Researcher: Here is the system.
Target, a DUF4255 domain-containing protein from Alphaproteobacteria, possibly one domain of it: MASLGAVHSMGESIIGHLRDAHQLQRQVEEGVPPEARILPDCAFRQLAGSDLAAEFTPNGNEVTLYLYRIGMDKLLRTAPDPRTPNISASRPLSLELHYLLTSWSTSAADEHTLMSWAMRELHMRPIFDRSRLLPPELWQMEETVQVTPSELKHEDMMRVWDALAPAYRLSVSYIARAVRVETVLQPAAGPVAATRFQIEELRSLASGAADDA
Starting design, a 74-residue minibinder: MDFIKAQIEMEKAGFTSEQTQALMVLLLYMKETNPDLSEEEVWEAHEKIVEKLAENKELAEEFLEIFQEELDNQ

Predicted structure:
């Protein structure tokens, strides 16, 4: 995940998949009697923190995705790679994106059905390749992302909701992480030195001290 | 500092969701590239950067372009 735009794009891709799958299943269900239809009408949206900084009351059923944490995959190696001894500490950032998938409905039956359905959809196709990542231009050709549920303790889930304005709703945590990213390794001294230098410049900007890099 | 609270505060300061997420990637980058700093020191430095960028959104756009270029050069 080299592009900064990829973080937002991942969330849009997950929501886009769910939206498309929902639409397809609703179309299929038009061919059955109304009393046999199981999938409720629903809107799908990636939320910003500001959407959840106040009460969130959608007009109908909605399934939402909220990025509540960005973590680091443990990819930084402290020992040299025997095959490339001059390239050891310089790795592209490999991110773990932690999402809260939430079902919103005034009907308990719809709330549970939509959550179960969404979880099944993500279970059946957990790998997002470039054909499912939107827009594809932000992603390298061989790049894939695996989206799986995370085992978040109930207490930790409550802490997430405690930071939000709405009261707790039925939700499941998901983690997205890259699985087939080919790493372009660089000499350890070059990228680390350049990175440290730029951060020092920005810290100087924040403090008001001049420090040209 | 809490990731969720930081995101909400940045959005209140006028950053888009995309910019906010990029600035949170910056925080992780600062943690990774400054192992000698405590977590509190990294958060404090990040907060100062965000405050400076909030005062000048044109600077924020330039800064994130520079950060993107730095990531591309890895």
């Amino acid at each position: 995940m080299a592009s900064l735009g990829a973080v937002h794009s991942m969330g849009e891709s997950i929501i886009g998949h769910l939206r498309d799958a929902h639409q397809l299943q609703r179309q299929v269900e038009e061919g059955v009697p109304p009393e046999a239809r199981i999938l409720p009408d629903c809107a799908f949206r990636q939320l910003a923190g500001s959407d959840l900084a106040a009460e969130f009351t959608p007009n109908g059923n909605e399934v939402t995705l909220y990025l509540y944490r960005i973590g680091m995959d443990k990819l930084l190696r402290t020992a040299p790679d025997p095959r490339t001894p001059n390239i050891s500490a310089s790795r592209p950032l490999s991110l773990e994106l932690h999402y809260l998938l939430t079902s919103w409905s005034t009907s308990a039956a719809d709330e549970h059905t939509l959550m179960s359905w969404a979880m099944r959809e993500l279970h059946m196709r957990p790998i997002f390749d470039r054909s499912r990542l939107l827009p594809p231009e932000l992603w390298q050709m061989e790049e894939t992302v695996q989206v799986t549920p995370s085992e978040l303790k109930h207490e930790d889930m409550m802490r997430v909701w405690d930071a939000l304005a709405p009261a707790y709703r039925l939700s499941v945590s998901y983690i997205a992480r890259a699985v087939r990213v080919e790493t372009v390794l660089q000499p350890a001294a070059g990228p680390v030195a350049a990175t440290r230098f730029q951060i020092e410049e920005l810290r100087s900007l924040a403090s008001g001290a001049a420090d040209d890099a | 500092m809490d990731f969720i609270k930081a995101q909400i505060e940045m959005e209140k300061a006028g950053f888009t969701s995309e910019q906010t997420q990029a600035l949170m990637v910056l925080l992780l980058y600062m943690k990774e590239t400054n192992p000698d700093l405590s977590e509190e020191e990294v958060w404090e430095a990040h907060e100062k950067i965000v405050e400076k960028l909030a005062e000048n959104k044109e600077l924020a756009e330039e800064f994130l372009e520079i950060f993107q270029e730095e990531l591309d050069n890895q």
How does this design sit on the target?

Modeller: It is a bundle of four helices. Helix 1 lies along a target strand: the binder's Phe3 covers the target's Tyr68, Arg69 and Ile70, and its Gln7 hydrogen-bonds to the target's Tyr66 and the backbone of Leu67. Further along, the binder's Glu11 hydrogen-bonds to the target's Ser50 and to the backbone of Gly49 and Ser50. Helix 2 reaches the target's Leu4, His8 and Ile70, while helices 3 and 4 meet its Leu202, Leu205 and Leu4. These structures and every verdict on binding are computed; plausible as they may be, nothing here has been measured. The starting design is the first reference, and only a trial that ranks better replaces it.

Researcher: Trial 1 changes tyrosine 29 to lysine and phenylalanine 63 to methionine. Tyr29, in helix 2, hydrogen-bonds to the target's Thr195; Phe63, in helix 4, rests on the target's Leu202. Does the pair reduce affinity for the target?

Modeller: Yes, predicted affinity drops by a large margin, so the reference stays. Lys29 now lies against the target's Leu93, and Met63 reaches Gln198, Ile199 and Leu202. The pose shifts, and the binder's Phe67 and Leu71 lose the target's Leu4. A charged lysine probably suits greasy Leu93 poorly, but the two changes can't be separated.

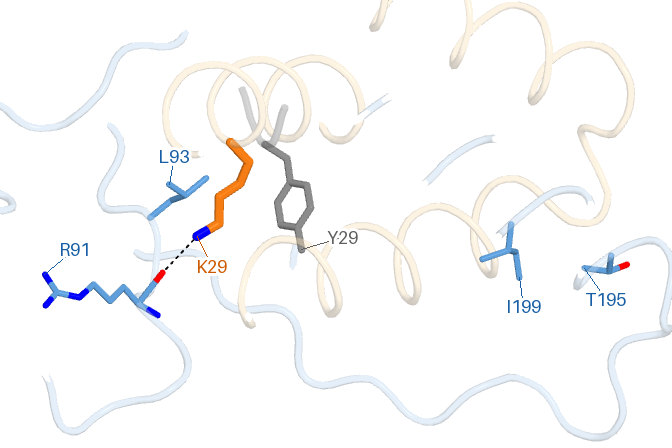
Tyrosine 29 to lysine, with the old side chain in gray, the new one in orange and the target's Arg91, Leu93, Thr195 and Ile199 in blue. Here and below, any dashes link polar atoms that lie close in one sampled model; the text goes by what most predictions agree on, which may be fewer bonds.

Researcher: Trial 2 changes leucine 59 to lysine and alanine 60 to valine, both in helix 4. Neither old residue has a lasting target contact. Would this be considered an affinity-maturing change?

Modeller: Yes, the model expects it to mature affinity, and both changes are carried into the new reference. Lys59 only grazes the target's Asp212, and Val60 touches nothing on the target. Elsewhere, the binder's Gln21 gains a hydrogen bond to the target's His8. Opposite charges at Lys59 and Asp212 may help a little, but the contacts don't really explain the gain.

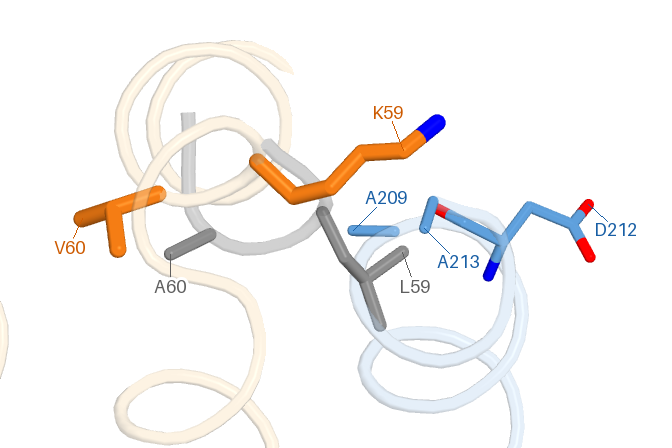
Leucine 59 to lysine and alanine 60 to valine, shown with the target's Ala209, Asp212 and Ala213.

Researcher: Trial 3 changes asparagine 56 to glutamate and asparagine 73 to serine. Asn56, in a loop, leans on the target's Ala210; Asn73, in helix 4, has no firm partner. Would that make the binder better?

Modeller: Probably not; it is predicted to be about the same, and the reference stays. Glu56 loses Ala210, and Ser73 comes just within reach of the target's Ala189. Both sites look peripheral, which would fit such a small effect.

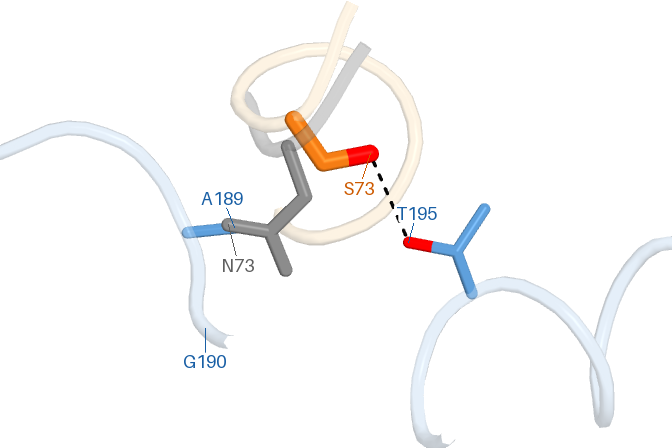
Asparagine 73 to serine, with the old binder laid onto the new pose, near the target's Ala189, Gly190 and Thr195.

Researcher: Trial 4 changes lysine 5 to isoleucine and leucine 64 to phenylalanine. Lys5, in helix 1, only skims the target's Ala163; Leu64, in helix 4, sits on the target's Met1. Is binding worse or better?

Modeller: Neither; predicted binding is about unchanged, and the reference stays. Ile5 makes no lasting contact, while Phe64 keeps Met1. One greasy side chain has replaced another at 64, which may be why little changes.

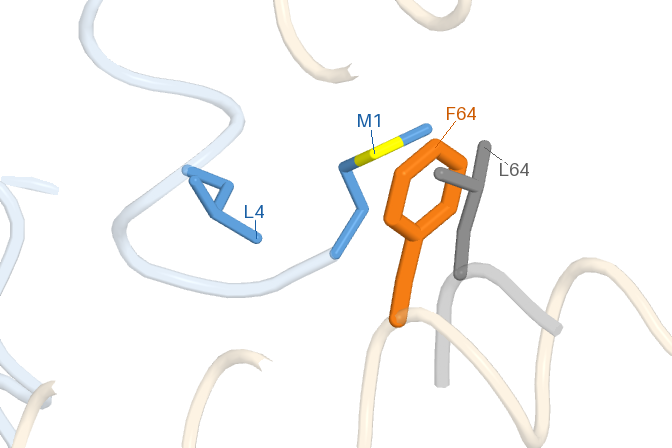
Leucine 64 to phenylalanine, beside the target's Met1 and Leu4.

Researcher: Trial 5 changes glutamate 11 to glutamine and leucine 64 to isoleucine. Glu11 touches the target's Ala48, Gly49 and Ser50 and hydrogen-bonds to the backbone of the last two; Leu64 again sits on Met1. Is this variant predicted to be the better binder?

Modeller: No, it is predicted to be far worse, and the reference stays. Gln11 keeps both backbone hydrogen bonds but no longer packs against Ser50. Ile64 slips from Met1 to a faint touch on the target's Leu4. With the hydrogen bonds intact, the lost negative charge at 11 is a reasonable suspect, though Ile64 may share the blame.

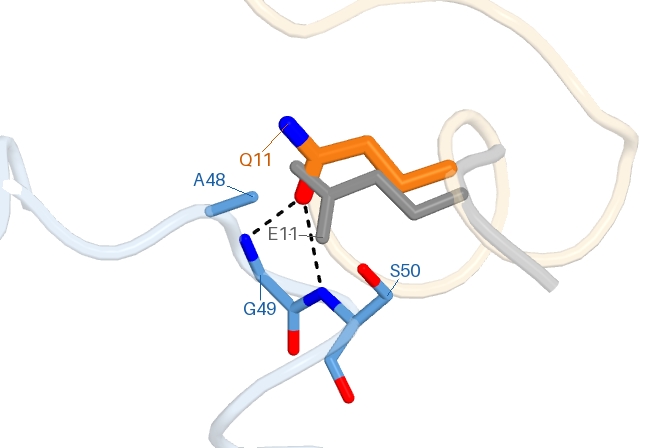
Glutamate 11 to glutamine, facing the target's Ala48, Gly49 and Ser50.

Researcher: Trial 6 changes isoleucine 8 to phenylalanine and leucine 28 to methionine. Ile8, in helix 1, fits against the target's Gly49 and Ala53; Leu28, in helix 2, against its Gly71. Could you advise me whether this weakens or strengthens the grip?

Modeller: It weakens the modelled grip, and the reference stays. Phe8 adds the target's Leu52 and Leu164 to its contacts, and Met28 meets Ile70 and Met72. Gln7, however, loses its hydrogen bond to the backbone of Leu67. The bulk of Phe8 may disturb its neighbour, so more contact need not mean better binding.

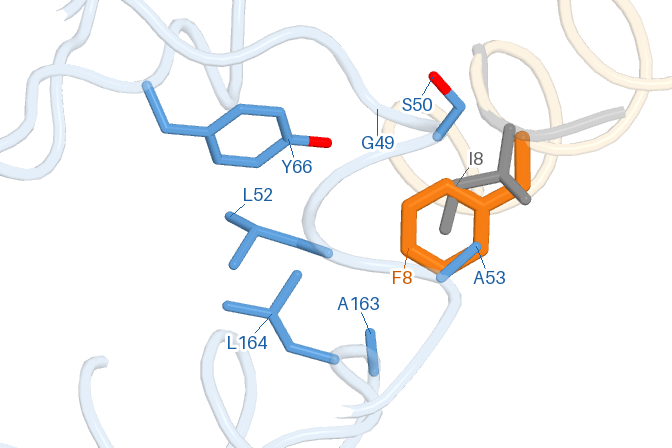
Isoleucine 8 to phenylalanine, among the target's Gly49, Ser50, Leu52, Ala53, Tyr66, Ala163 and Leu164.

Researcher: Trial 7 changes phenylalanine 3 to alanine and glutamate 11 to lysine. Phe3 covers the target's Tyr68, Arg69 and Ile70; Glu11 has its hydrogen bonds at Gly49 and Ser50. Does the pair reduce affinity?

Modeller: Yes, the predicted loss is large, and the reference stays. Ala3 reaches nothing steadily. Lys11 still packs on Ala48 and Ser50, but without the hydrogen bonds, and Gln7 loses its own to Tyr66. Alanine is probably too small to replace the ring, and lysine reverses the charge; the trial can't apportion the damage.

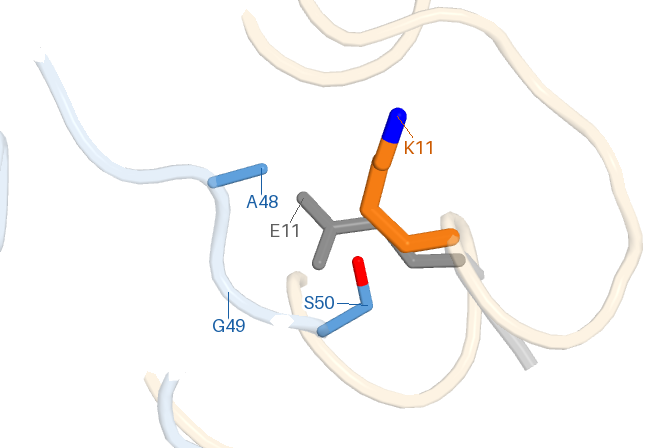
Glutamate 11 to lysine, beside the target's Ala48, Gly49 and Ser50.

Researcher: Trial 8 changes glutamate 11 to glutamine again, now with leucine 28 to serine. Glu11 has the same contacts as before, and Leu28 rests on the target's Gly71. Would this count as affinity-maturing?

Modeller: No, it is predicted to erode affinity, and the reference stays. Gln11 hydrogen-bonds to Ser50 and to the backbone of Gly49 and Ser50, while Ser28 hydrogen-bonds to the backbone of Ile70. Yet the pose shifts, and Gln7 loses Tyr66. Missing charge at 11 is again a possible cause, as is the smaller, polar residue at 28.

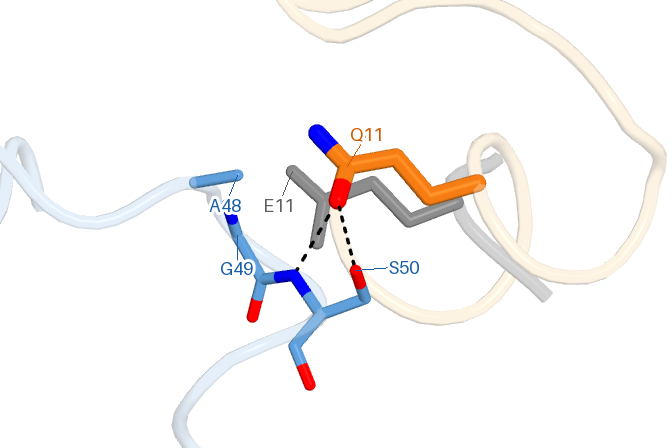
Glutamate 11 to glutamine, in the version paired with leucine 28 to serine, at the target's Ala48, Gly49 and Ser50.

Researcher: Trial 9 changes phenylalanine 63 to tryptophan and aspartate 72 to tyrosine, both in helix 4. Phe63 lies on the target's Leu205; Asp72 lightly touches its Val181, Glu182 and Thr183. Would this make the binder better?

Modeller: Probably not; it looks worse in the predictions, and the reference stays. Trp63 spreads over Glu201, Leu202 and Leu205, and Tyr72 hydrogen-bonds to the backbone of the target's Ser3. Meanwhile Ile4 loses Tyr66 and Gln21 its hydrogen bond to His8. The larger rings may cost fit elsewhere, but neither can be singled out.

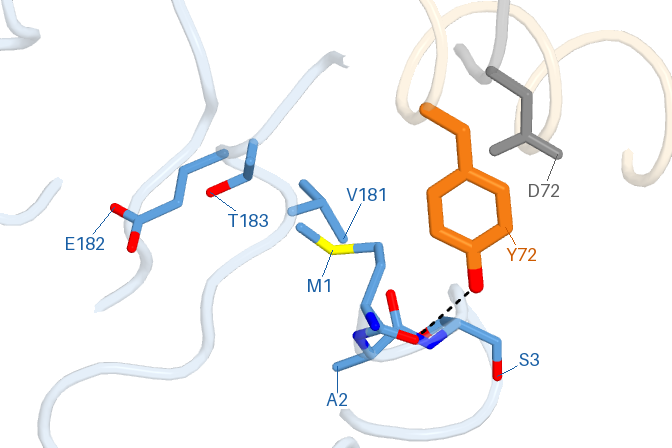
Aspartate 72 to tyrosine, near the target's Met1, Ala2, Ser3, Val181, Glu182 and Thr183.

Researcher: Trial 10 changes phenylalanine 3 to threonine and isoleucine 8 to leucine. Phe3 still covers Tyr68, Arg69 and Ile70, and Ile8 still meets Gly49 and Ala53. Is binding worse or better?

Modeller: Worse, by prediction, and the reference stays. Thr3 hydrogen-bonds to the backbone of Tyr68 but drops the broad packing. Leu8 keeps only Gly49, and Gln7 loses both its hydrogen bonds. Threonine is likely too small and polar to stand in for phenylalanine, though Leu8 may contribute.

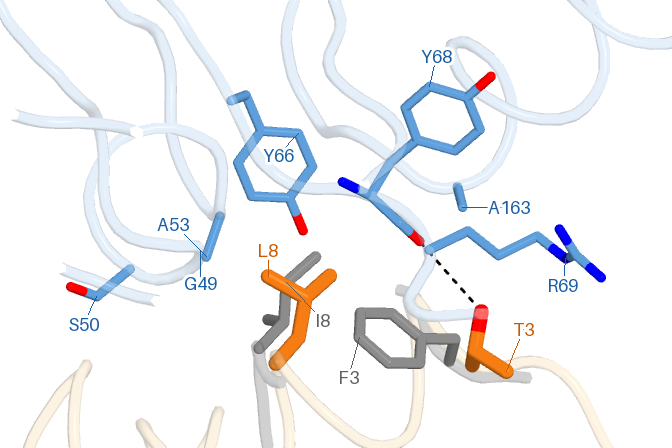
Isoleucine 8 to leucine and phenylalanine 3 to threonine, with the target's Gly49, Ser50, Ala53, Tyr66, Tyr68, Arg69 and Ala163.

Researcher: Trial 11 changes leucine 28 to tyrosine and tyrosine 29 to phenylalanine. Leu28 rests on Gly71; Tyr29 now packs against the target's Leu93 and Phe197. Is this predicted to be the better binder?

Modeller: No, it is predicted to be worse, and the reference stays. Tyr28 moves to the target's Met72, and Phe29 keeps Phe197 but not Leu93. Tyrosine is bulkier and more polar than leucine, which may not suit position 28, but the pair hides which change matters.

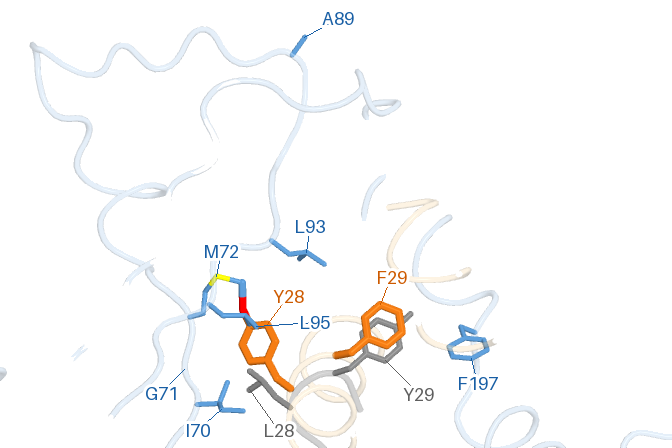
Leucine 28 to tyrosine and tyrosine 29 to phenylalanine, around the target's Ile70, Gly71, Met72, Ala89, Leu93, Leu95 and Phe197.

Researcher: Trial 12 changes aspartate 2 to serine and glutamine 21 to asparagine. Asp2, near the start of the chain, just reaches the target's Ala163. Gln21, in helix 2, packs on Val7, His8 and Leu67 and hydrogen-bonds to His8, side chain and backbone. Does this weaken or strengthen the grip?

Modeller: It strengthens the predicted grip, and both changes join the new reference. Ser2 has no lasting contact, and Asn21 keeps only Val7. The pose shifts, though: Phe3 gains the target's Leu67, and Gln7 packs on Gly49 and Tyr66. The shorter asparagine may let the binder settle closer there, but the lost contacts alone would not have suggested a gain.

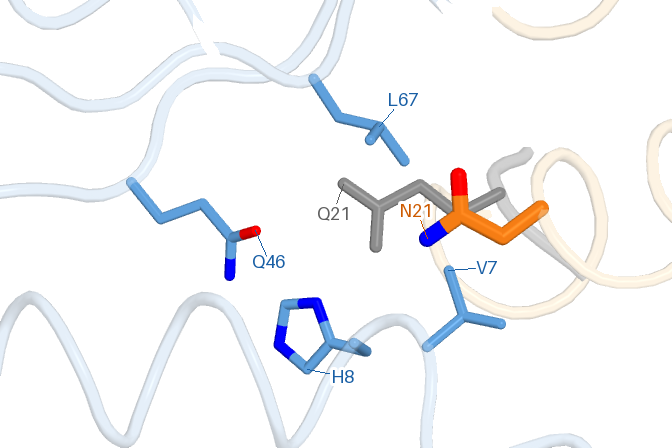
Glutamine 21 to asparagine, near the target's Val7, His8, Gln46 and Leu67.

Researcher: Trial 13 changes glutamine 7 to glutamate and lysine 59 to proline. Gln7 packs on Gly49 and Tyr66 and hydrogen-bonds to Tyr66 and the backbone of Leu67; Lys59 touches nothing steadily. Does this reduce affinity?

Modeller: Yes, predicted affinity falls a long way, and the reference stays. Glu7 keeps Tyr66 but trades the backbone of Leu67 for that of Gly49, and Pro59 makes no contact. Proline tends to break helices, so it may be as much to blame as the new charge at 7.

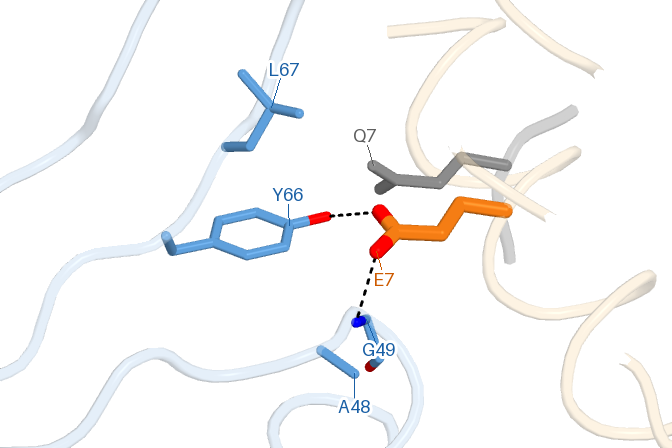
Glutamine 7 to glutamate, with the target's Ala48, Gly49, Tyr66 and Leu67.

Researcher: Trial 14 changes phenylalanine 3 to lysine and lysine 52 to valine. Phe3 now covers Leu67, Tyr68, Arg69 and Ile70; Lys52, in helix 3, packs on the target's Ala206. Would this be affinity-maturing?

Modeller: No, it is predicted to erode affinity heavily, and the reference stays. Lys3 ends up close to Arg69, Val52 keeps Ala206, and Gln7 loses Gly49 and Tyr66 as the pose shifts. Two positive charges side by side should repel, a likely part of the loss.

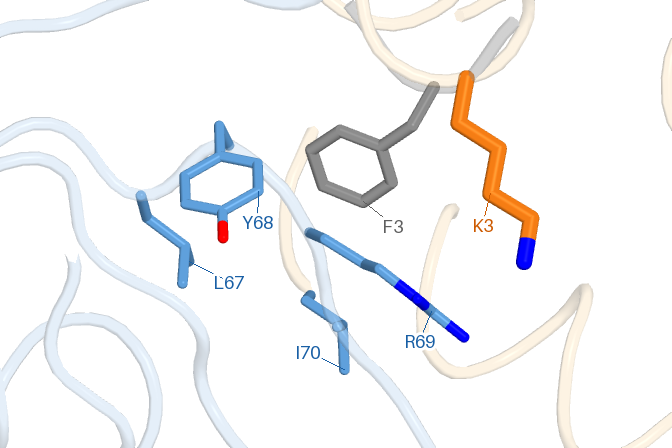
Phenylalanine 3 to lysine, at the target's Leu67, Tyr68, Arg69 and Ile70.

Researcher: Trial 15 changes leucine 37 to phenylalanine and aspartate 72 to tyrosine. Leu37, in a loop, skims the target's Ile199. Asp72 now hydrogen-bonds to Thr183, side chain and backbone, and packs on Gln186. Would it make the binder better?

Modeller: Probably not; the prediction is worse, and the reference stays. Phe37 finds no firm partner. Tyr72 packs on Met1 and Glu182, and its backbone hydrogen-bonds to that of Val184. Gln68 and Leu71 both lose Val181. Tyrosine lacks the charge that aspartate offers Thr183, which may matter, though Phe37 came along too.

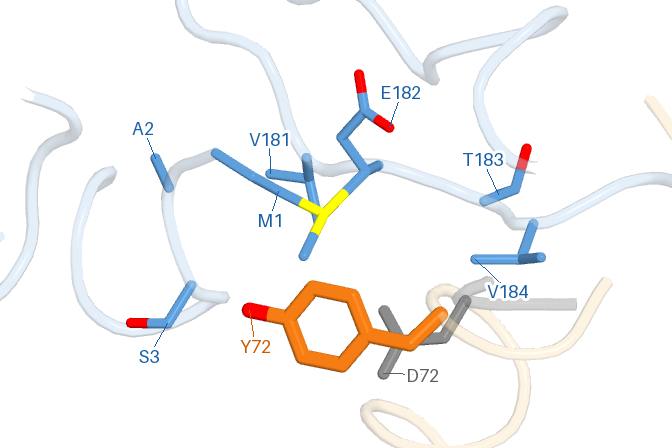
Aspartate 72 to tyrosine, in the version paired with leucine 37 to phenylalanine, near the target's Met1, Ala2, Ser3, Val181, Glu182, Thr183 and Val184.

Researcher: Trial 16 changes serine 17 to methionine and lysine 48 to glutamate. Ser17, in helix 2, grazes the target's Ala48; Lys48, in helix 3, has no lasting contact. Is binding worse or better?

Modeller: Neither; it is predicted to be about the same, and the reference stays. Met17 packs on Gln46, Leu47 and Ala48, and Glu48 forms a salt bridge with the target's Arg203. Phe67, however, loses the target's Phe197, which may offset those gains.

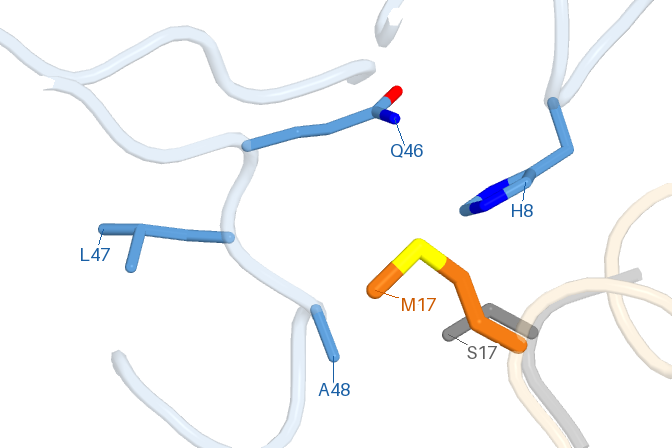
Serine 17 to methionine, beside the target's His8, Gln46, Leu47 and Ala48.

Researcher: Trial 17 changes lysine 59 to arginine and leucine 64 to asparagine. Lys59 has no steady contact, and Leu64 lightly touches the target's Leu4. Is this predicted to be the better binder?

Modeller: No, it is predicted to be far worse, and the reference stays. Neither new residue holds the target. The pose shifts, Phe3 loses Leu67, and Glu32 loses its salt bridge with the target's Arg77. Polar asparagine may suit a greasy site badly, but the direct contacts don't account for so large a drop.

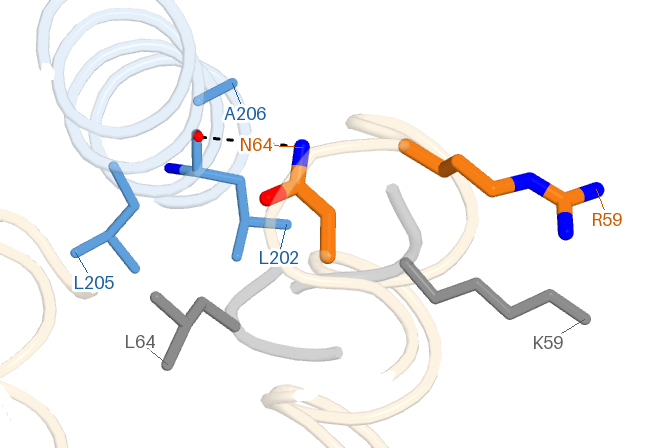
Lysine 59 to arginine and leucine 64 to asparagine, with the old binder laid onto the new pose, near the target's Leu202, Leu205 and Ala206.

Researcher: Trial 18 changes glutamate 11 to methionine and glutamate 18 to aspartate. Glu11 packs on Ala48 and Ser50 and hydrogen-bonds to Ser50 and the backbone of Gly49 and Ser50; Glu18, in helix 2, packs on His8. Does this weaken or strengthen the grip?

Modeller: It weakens the predicted grip severely, and the reference stays. Met11 still packs on Ala48, Gly49 and Ser50 but makes no hydrogen bonds, and Asp18 keeps His8. Methionine can offer neither charge nor hydrogen bonds from its side chain here, the likeliest cause, though Asp18 isn't ruled out.

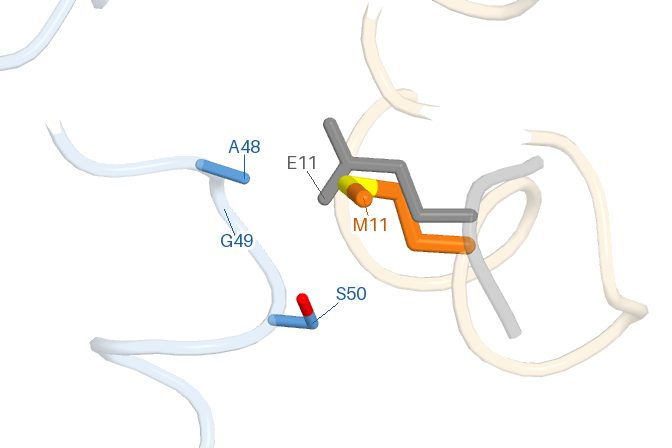
Glutamate 11 to methionine, against the target's Ala48, Gly49 and Ser50.

Researcher: Which design stands as the overall best?

Modeller: The reference from trial 12, predicted to bind better than the starting design. It carries serine 2, asparagine 21, lysine 59 and valine 60.
Best design: MSFIKAQIEMEKAGFTSEQTNALMVLLLYMKETNPDLSEEEVWEAHEKIVEKLAENKEKVEEFLEIFQEELDNQ

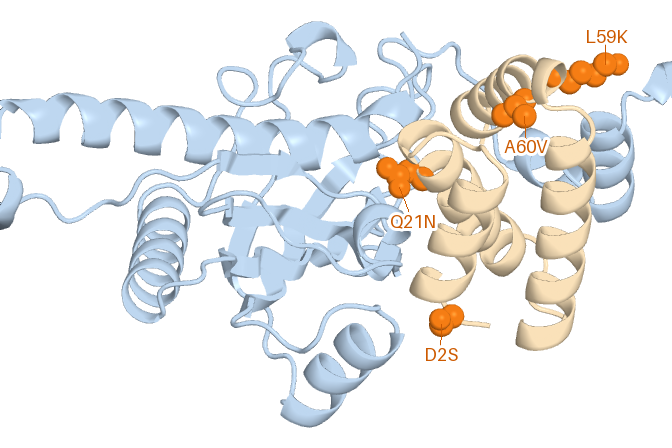
The whole final complex, with the target in pale blue, the binder in pale orange and the side chains that differ from the start as orange spheres.

Researcher: So what does this target want from a binder?

Modeller: The predictions favor these choices, with the caution that every trial paired two changes.

At position 3, keep a large aromatic over the target's Leu67 to Ile70; alanine, threonine and lysine all came in losing pairs. At 11, keep glutamate for Gly49 and Ser50: glutamine, lysine and methionine all lost, even when glutamine kept hydrogen bonds. At 7, neutral glutamine looks preferable to glutamate, though that test included a proline.

At 8 and 28, keep isoleucine and leucine, since larger, smaller or reshaped replacements never helped. Tyrosine at 29, phenylalanine at 63 and aspartate at 72 also look worth keeping. Position 64 seems to tolerate phenylalanine, but isoleucine and asparagine appeared in poor pairs.

Avoid positive charge near Arg69, and don't judge a change by its contact count: asparagine 21 gave up contacts in a winning pair, while phenylalanine 8 gained them in a losing one.